# Shaping a nanobody against a MafI family immunity protein

The starting design is a nanobody that sits against the N-terminal helix and a later loop of its target, a MafI family immunity protein from Acinetobacter. Every structure and binding outcome here is computed, not measured.

Target sequence: MNNILIESISIEKLKKLLNENSAHDLDIFEDVNSLVFKLDSISLETDLYEVLVYVCKIDVLSVNNLKIAYYKTIFDMDYNIIDDFFVTLMD

Starting binder: EVQLVESGGGLVQPGRSLTLSCAASGFTSSPNVMGWYRQAPGKQRELVAAIAGGNTVYADSVKGRFTISRDNAKNSIYLQMNSLRPEDTALYYCAAVDRRSLEEYWGQGTQVTVSS

Folding the sequences together gives this model.
């Protein structure tokens, strides 16, 4: 499922989070300015929040195209943003 | 049929203001996610501002100068553009997302030119 506006909103929220936090606090040991953001998916999920939600997942890639983190924005059916998560992949 | 119609573009001097409008029609339910994109010649289309439910989002290049707003009764959004700069010159597009399908609709665009 493809949606440029939802992707753009999620990416701007991710940029804000990275700008407001130190890379060390997020367990990011690469230059934040070199990171690439790529939409992984927008999916409809039923059980996580006891209501139907859209989950927009943005992958965070290193310059070597290695996934080092991901970011999720959770939208309710009225497209209010009800949650978000930044998850650093451990190596 | 779904339509998005932008208006309010024009030629203005640097430092001046413009207000863009976008009217949405033909949606079964009023869209709750709408936004403004712009595209300058030779550049990729970029997000300017968006409203998703009660949340607003702005590109860094326009924060503090541009304000997005919505009139739910008219299914319309507006972009107040203050302190305009030559680099704001672009074709400005309105976009909206269908509540149920995540299908995205676009207007034809309105030109904003900021020049001395």
């Amino acid at each position: 499922m493809n949606n440029i506006l939802i992707e753009s909103i999620s990416i701007e929220k991710l940029k804000k989070l990275l700008n407001e936090n130190s890379a060390h606090d997020l367990d990011i040991f690469e230059d934040v300015n070199s990171l690439v953001f790529k939409l992984d998916s927008i999916s409809l999920e039923t059980d996580l929040y006891e209501v139907l939600v859209y989950v927009c997942k943005i992958d965070v890639l290193s310059v070597n195209n290695l996934k080092i983190a991901y970011y999720k924005t959770i939208f309710d059916m009225d497209y209010n943003i009800i949650d978000d998560f930044f998850v650093t992949l451990m190596d | 049929e779904v339509q998005l119609v932008e208006s309010g573009g024009g030629l203005v001097q640097p430092g001046r203001s413009l207000t863009l409008s976008c009217a949405a029609s033909g949606f079964t339910s009023s869209p709750n996610v709408m936004g403004w994109y712009r595209q300058a010649p030779g550049k990729q289309r970029e997000l300017v501002a968006a409203i998703a439910g009660g949340n607003t989002v702005y590109a860094d290049s326009v924060k503090g100068r541009f304000t997005i707003s919505r009139d739910n009764a008219k299914n319309s959004i507006y972009l107040q553009m203050n302190s305009l700069r030559p680099e704001d010159t672009a074709l400005y597009y309105c976009a909206a997302v269908d509540r149920r399908s995540l299908e995205e609709y676009w207007g034809q665009g309105t030109q904003v030119t900021v020049s001395s």

Numbering is sequential along each chain, not by an antibody scheme. Binder framework residues Y37, L47 and W106 lie along the helix. CDR2 meets the target loop at Y79 to I81, while CDR1 and CDR3 reach both regions.

## Design 1: L102Y

Binder L102, in CDR3, rests against target M1, Y54 and Y79. What does tyrosine do here?

Prediction: Binding is stronger, and L102Y is carried forward. Tyrosine keeps those partners and packs against target N3 in place of a backbone hydrogen bond. Its broad ring probably fills the site better.

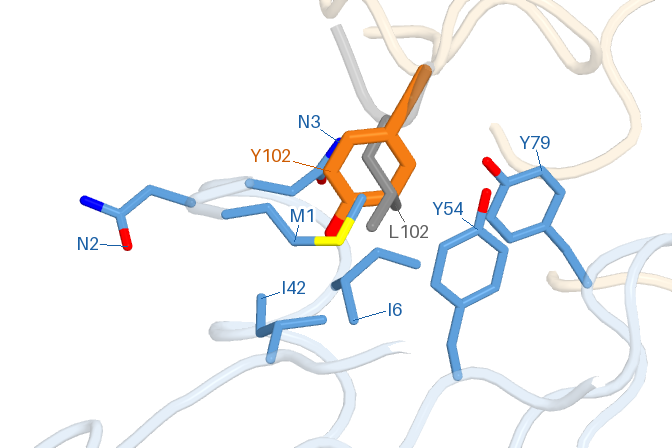
L102Y, with the old side chain gray, the new one orange, and target residues including M1, N3, Y54 and Y79 blue. Dashes in these pictures mark polar contacts in a single prediction; the text follows the consensus of the predictions, so the two can differ.

## Design 2: Y102T and E104M

Binder Y102 contacts target Y54 and Y79, and binder E104 hydrogen-bonds to the backbone of target I4 and L5. How do threonine and methionine compare?

Prediction: The pair underperforms the running best in silico. Threonine reaches neither tyrosine, and methionine cannot make glutamate's hydrogen bonds. Either loss could be responsible.

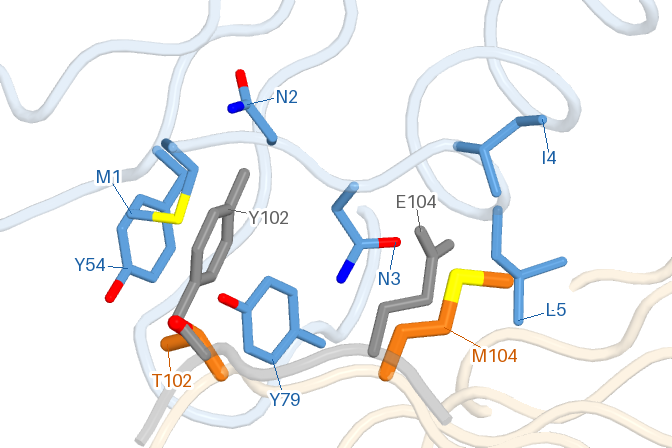
Y102T and E104M beside target I4, L5, Y54 and Y79.

## Design 3: D98E and R99K

In CDR3, binder D98 grazes target Y79, and binder R99 forms a salt bridge with target D78. What if both change but keep their charges?

Prediction: This design outperforms in silico and becomes the running best. Lysine keeps the bridge, adding packing against target D78 and a backbone hydrogen bond to target Y79. Glutamate stays peripheral, though neither substitution is tested alone.

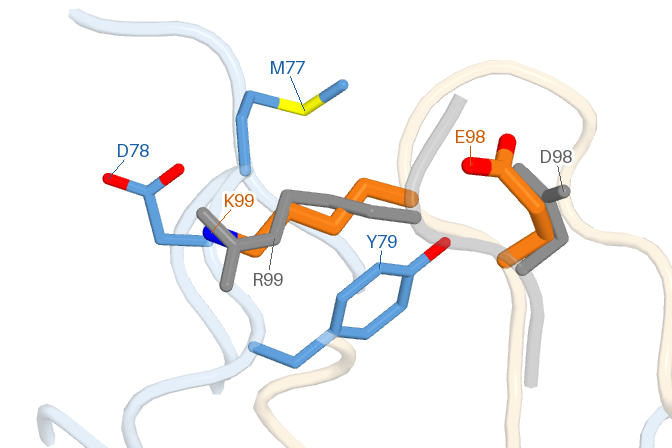
R99K and D98E near target M77, D78 and Y79.

## Design 4: G35M and G53Q

Binder G35, in CDR1, lies near target L5, and binder G53, in CDR2, near target Y79 and N80. What happens when both gain side chains?

Prediction: Binding is far weaker, and no reliable pose emerges. Crowding at either glycine is plausible, but there are no contacts to confirm it.

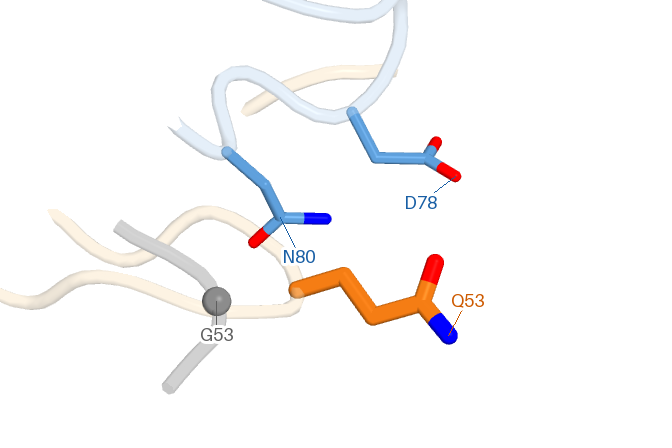
G53Q with target D78 and N80.

## Design 5: V33L and Y58K

Binder V33, in CDR1, touches target L5 and Y79, while binder Y58, in CDR2, skims target E12. What do leucine and lysine change?

Prediction: Binding is stronger, so both join the running best. Leucine also reaches target I6, and binder G53 and G54 gain backbone hydrogen bonds to the target loop. Lysine remains marginal, so fuller hydrophobic packing is a possible, unisolated cause.

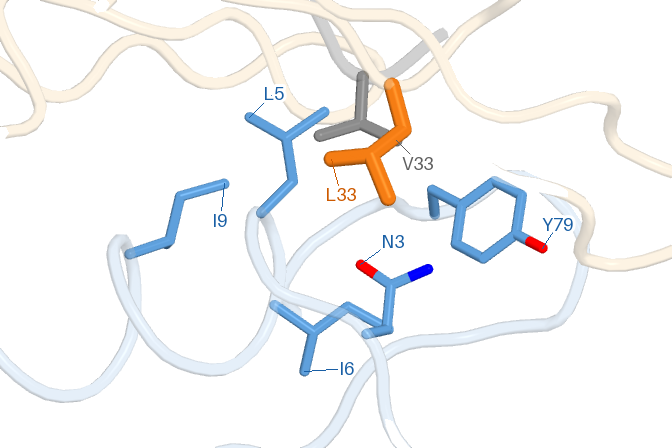
V33L among target L5, I6, I9 and Y79.

## Design 6: G35V and Y102L

Binder G35 scarcely meets target L5. Binder Y102 now packs against target M1, N3, I6, Y54 and Y79 and hydrogen-bonds to the M1 backbone. How do valine and leucine fare?

Prediction: The design greatly underperforms in silico, with no dependable pose. Leucine sat at 102 in the starting complex, which casts suspicion on added bulk at 35.

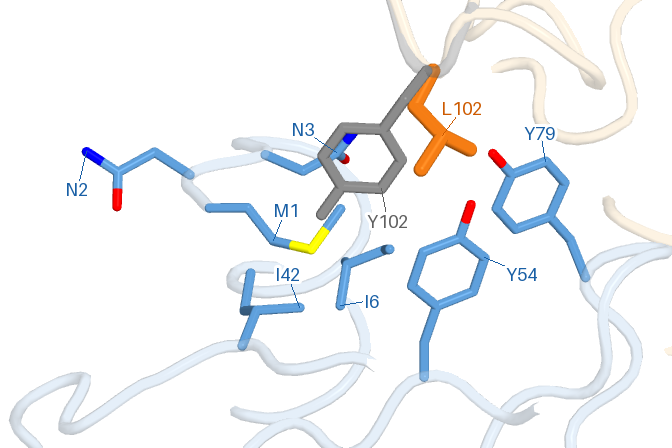
Y102L laid onto the earlier design's pose, near target M1, Y54 and Y79.

## Design 7: N32D and G53A

Binder N32 and G53 hydrogen-bond to the backbone of target D78 and Y79, respectively. What follows from aspartate and alanine?

Prediction: Binding is much weaker. Aspartate brings a negative charge close to target D78, and alanine's backbone bonds to target N80 instead of Y79. Repulsion and a shifted loop may both contribute.

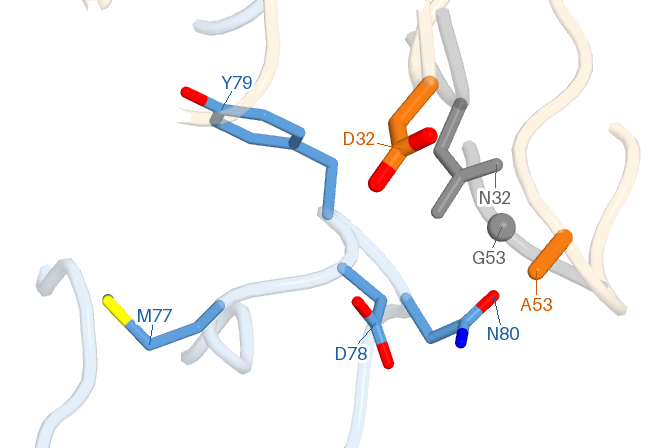
N32D and G53A facing target D78, Y79 and N80.

## Design 8: L33V and N55I

Binder L33 contacts target L5, I6 and Y79, while binder N55 touches target I81 and bonds to its backbone. What about valine and isoleucine?

Prediction: Together they underperform in silico. Both keep their packing partners, but isoleucine lacks the hydrogen bond, and binder G53 loses its bond to target Y79. A looser CDR2 may be the cost.

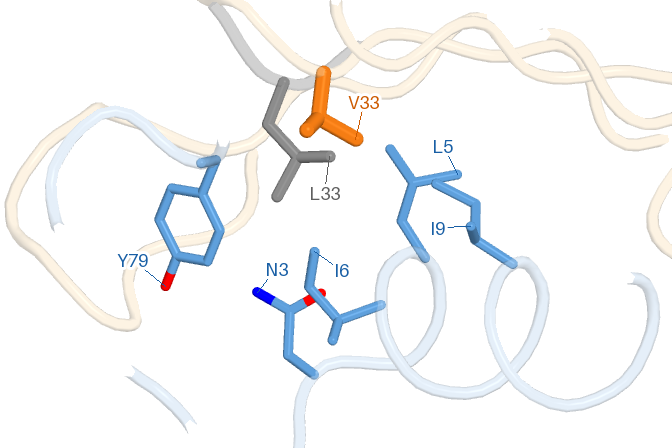
L33V beside target L5, I6 and Y79.

## Design 9: G53S and Y102V

Binder G53 pairs with the backbone of target Y79, a residue that binder Y102 also touches. How do serine and valine behave?

Prediction: Far weaker binding results. Serine hardly engages the loop, and valine packs only against target M1 and Y54. Both let go of target Y79, which probably matters.

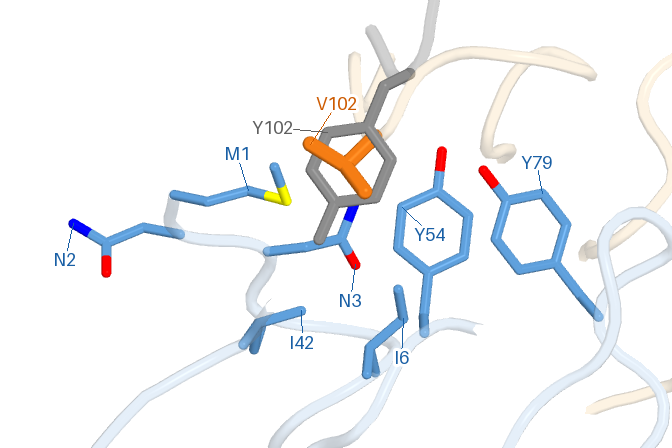
Y102V with target M1, Y54 and Y79.

## Design 10: N55M

Binder N55 holds target I81 through packing and a hydrogen bond. What does methionine do?

Prediction: Binding is about the same, and the running best stands. Methionine touches target K13 and I81, perhaps offsetting the hydrogen bonds lost at binder positions 53 to 55.

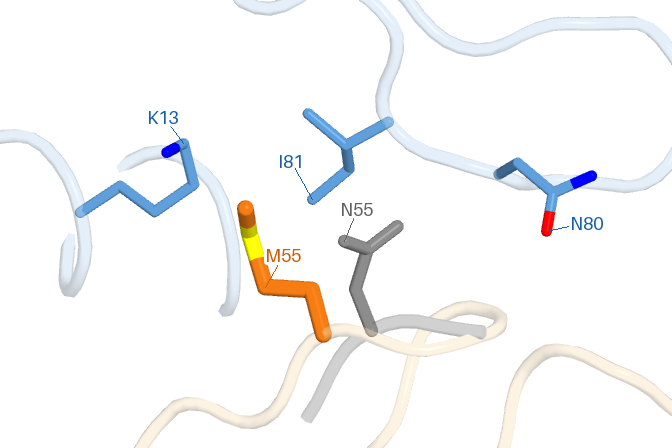
N55M near target K13, N80 and I81.

## Design 11: A52P and Y102L

Binder A52 leans on target I81, and binder Y102 bonds to the target M1 backbone. What comes of proline and leucine?

Prediction: This pair underperforms by a wide margin in silico. Proline adds contact with target I9, but binder N55 leaves target I81. Leucine loses the hydrogen bond to target M1 and packing against N3 and I6, so both loops may contribute.

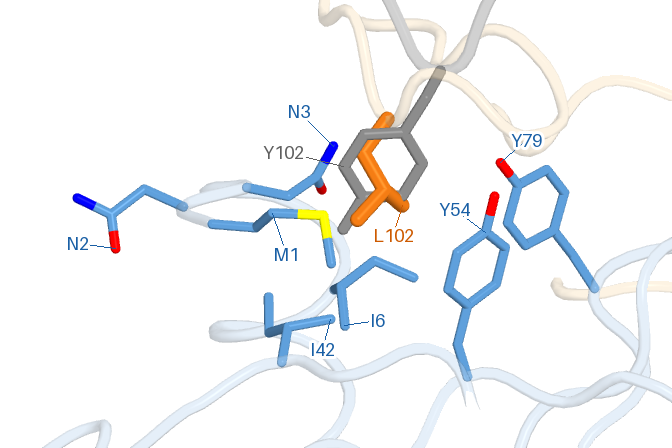
Y102L among target M1, N3, I6, Y54 and Y79.

## Design 12: Y102T

Binder Y102 spans the target's N-terminus, Y54 and Y79. What does threonine do on its own?

Prediction: Binding is weaker. Threonine makes a backbone hydrogen bond to target N3 but packs only against target Y54. It seems too short to fill the site.

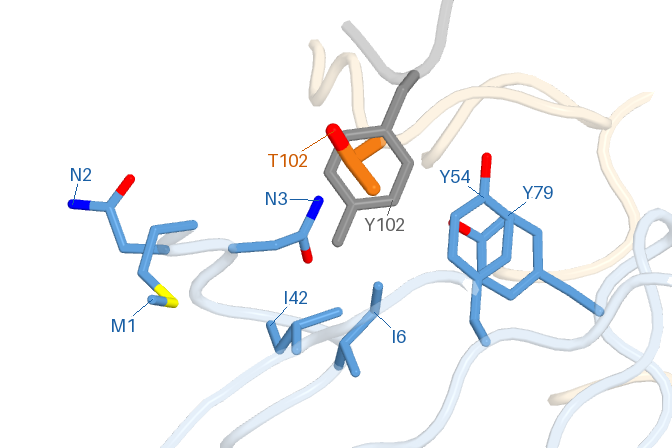
Y102T beside target N3, Y54 and Y79.

## Design 13: L33N and Y102F

Binder L33 and Y102 both contact target I6 and Y79. What if the first becomes polar and the second drops its hydroxyl?

Prediction: The design heavily underperforms in silico. Phenylalanine keeps the ring's packing and adds target I42, but loses the bond to target M1. Asparagine no longer reaches target I6, and burying its amide among hydrophobic groups is probably costly.

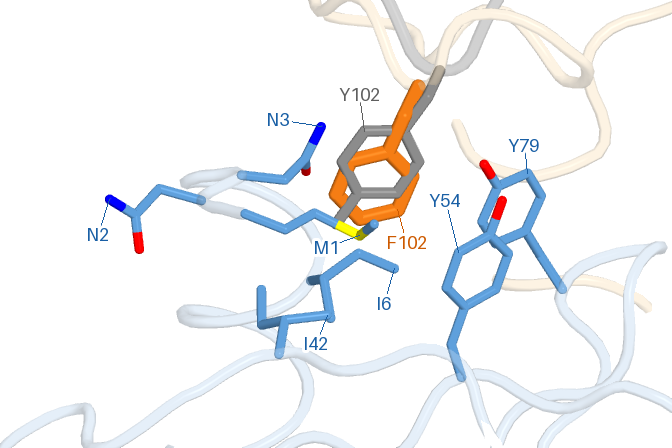
Y102F with target M1, I42, Y54 and Y79.

## Design 14: A52P and K58Y

Binder A52 touches target I81, while binder K58 only brushes target E12. How do proline and tyrosine compare?

Prediction: The design is level with the running best in silico and is not kept. Proline adds target I9, and tyrosine stays peripheral. This suggests that proline alone does not explain design 11.

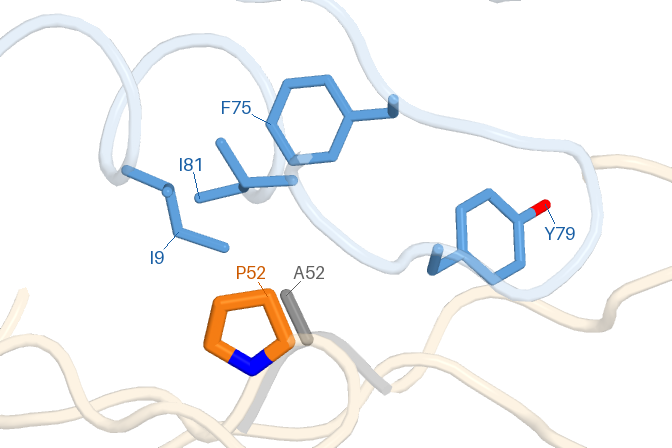
A52P near target I9, F75, Y79 and I81.

## Design 15: A59L and Y102R

Binder A59 lies at the fringe near target E12, and binder Y102 nestles against target M1, Y54 and Y79. What do leucine and arginine bring?

Prediction: Binding weakens. Leucine remains at the fringe, and arginine makes only glancing contacts. A flexible, charged chain appears to suit this largely nonpolar site poorly.

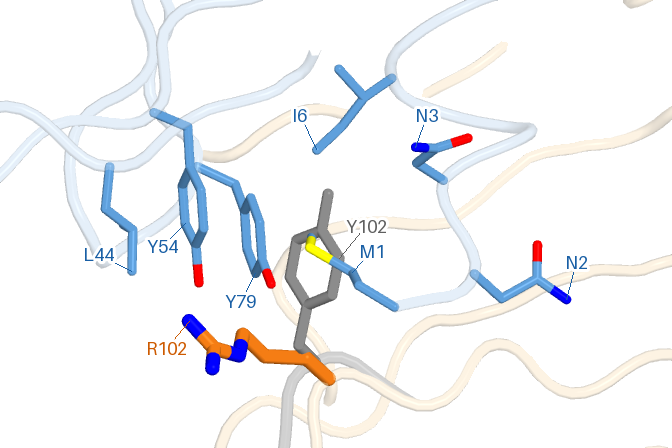
Y102R beside target M1, L44, Y54 and Y79.

## Design 16: A96K

Binder A96, in CDR3, has little contact with target L5. What does lysine change?

Prediction: Binding is essentially unchanged, so alanine stays. Lysine hardly meets the target either, and probably points away from the interface.

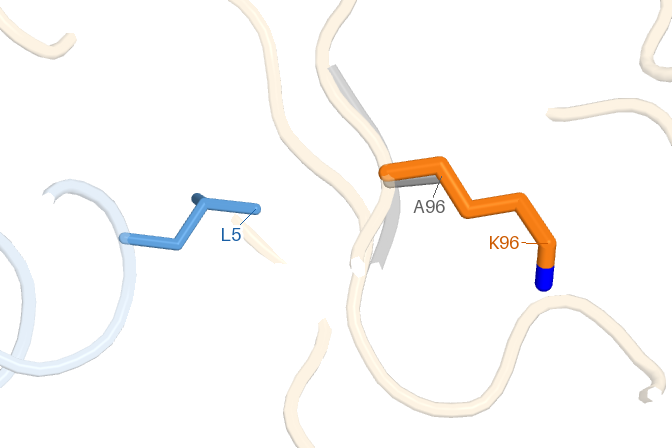
A96K near target L5.

## Design 17: G53L and K99V

Binder G53 and K99 both make backbone hydrogen bonds to target Y79, and the lysine pairs with target D78. What happens with two hydrophobic replacements?

Prediction: Binding is far weaker. Leucine touches target D78 and valine touches target Y79, but both hydrogen bonds and the salt bridge disappear. Packing apparently cannot replace them.

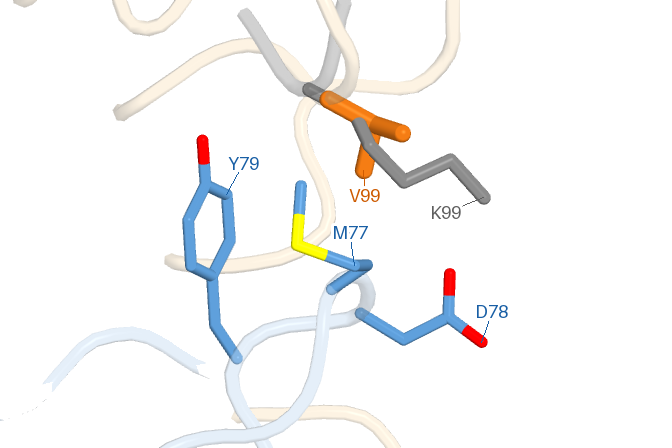
K99V facing target M77, D78 and Y79.

## Design 18: G53L and G54D

Binder G53 and G54 bond through their backbones to target Y79 and N80, respectively. How do leucine and aspartate fare?

Prediction: They underperform in silico. Both hydrogen-bond to target N80, but the bond to target Y79 goes, as does the one from binder N32 to target D78. A side chain at 53 may displace the turn.

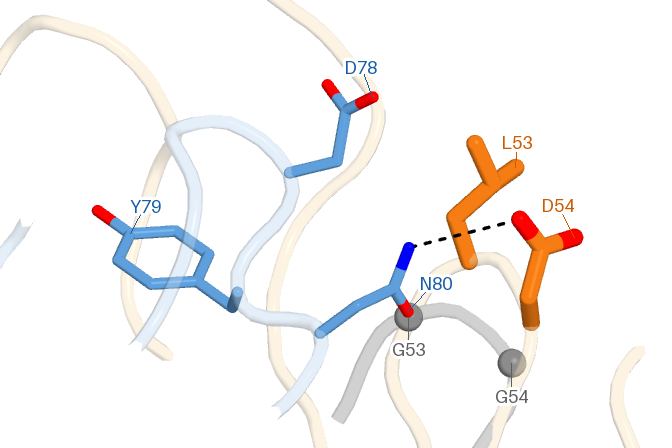
G53L and G54D with target D78, Y79 and N80.

## Design 19: G54E and Y102F

Binder G54 hydrogen-bonds to target N80, and binder Y102 to target M1. What is the effect of glutamate and phenylalanine?

Prediction: Binding is comparable, and neither is adopted. Glutamate preserves the backbone bond, while phenylalanine keeps the packing without bonding to target M1. The ring thus seems more important than the hydroxyl, pointing to L33N as the likelier problem in design 13.

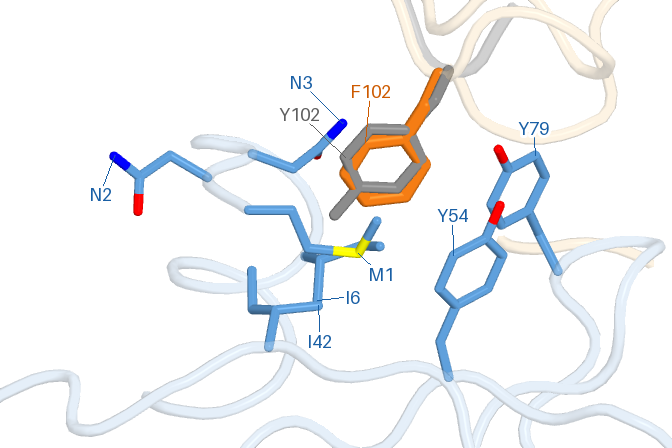
Y102F among target M1, N3, I6, Y54 and Y79.

## Which design comes out best?

Design 5, carrying V33L, Y58K, D98E, R99K and L102Y, is the overall best. Its predicted binding is far stronger than the starting design's, and its interface is modelled with confidence.

Final binder: EVQLVESGGGLVQPGRSLTLSCAASGFTSSPNLMGWYRQAPGKQRELVAAIAGGNTVKADSVKGRFTISRDNAKNSIYLQMNSLRPEDTALYYCAAVEKRSYEEYWGQGTQVTVSS

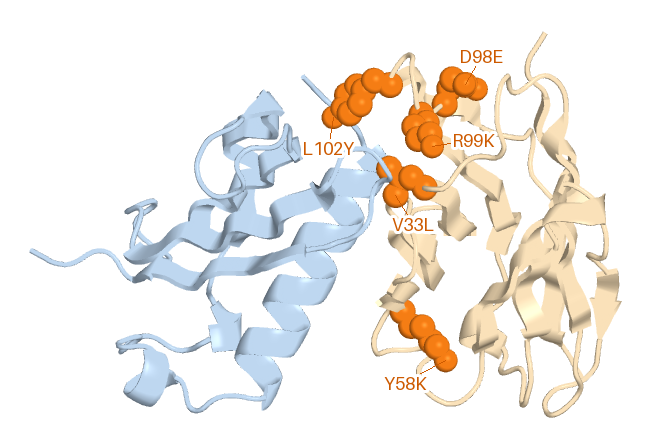
The final complex, with the target pale blue, the binder pale orange, and side chains that differ from the start as orange spheres.

## What does this target want from a binder?

The predictions favor an aromatic ring at binder position 102, set against target M1, N3, I6, Y54 and Y79. They also favor a hydrophobic residue such as leucine at 33 and a positive one such as lysine at 99, opposite target D78, although those preferences rest on paired substitutions.

In the best model, binder Y37, L47, E104 and W106 hold the helix, with the glutamate accepting backbone hydrogen bonds at its start. Binder N32 and G53 to N55 hydrogen-bond to the target loop. Binder positions 52, 54, 55, 58 and 96 tolerate some change without predicted gain.

The predictions favor keeping glycine at binder 35 and 53, since every design replacing either underperforms, always alongside another substitution. They argue against small or charged residues at 102, a polar residue at 33, and a negative charge at 32 beside target D78.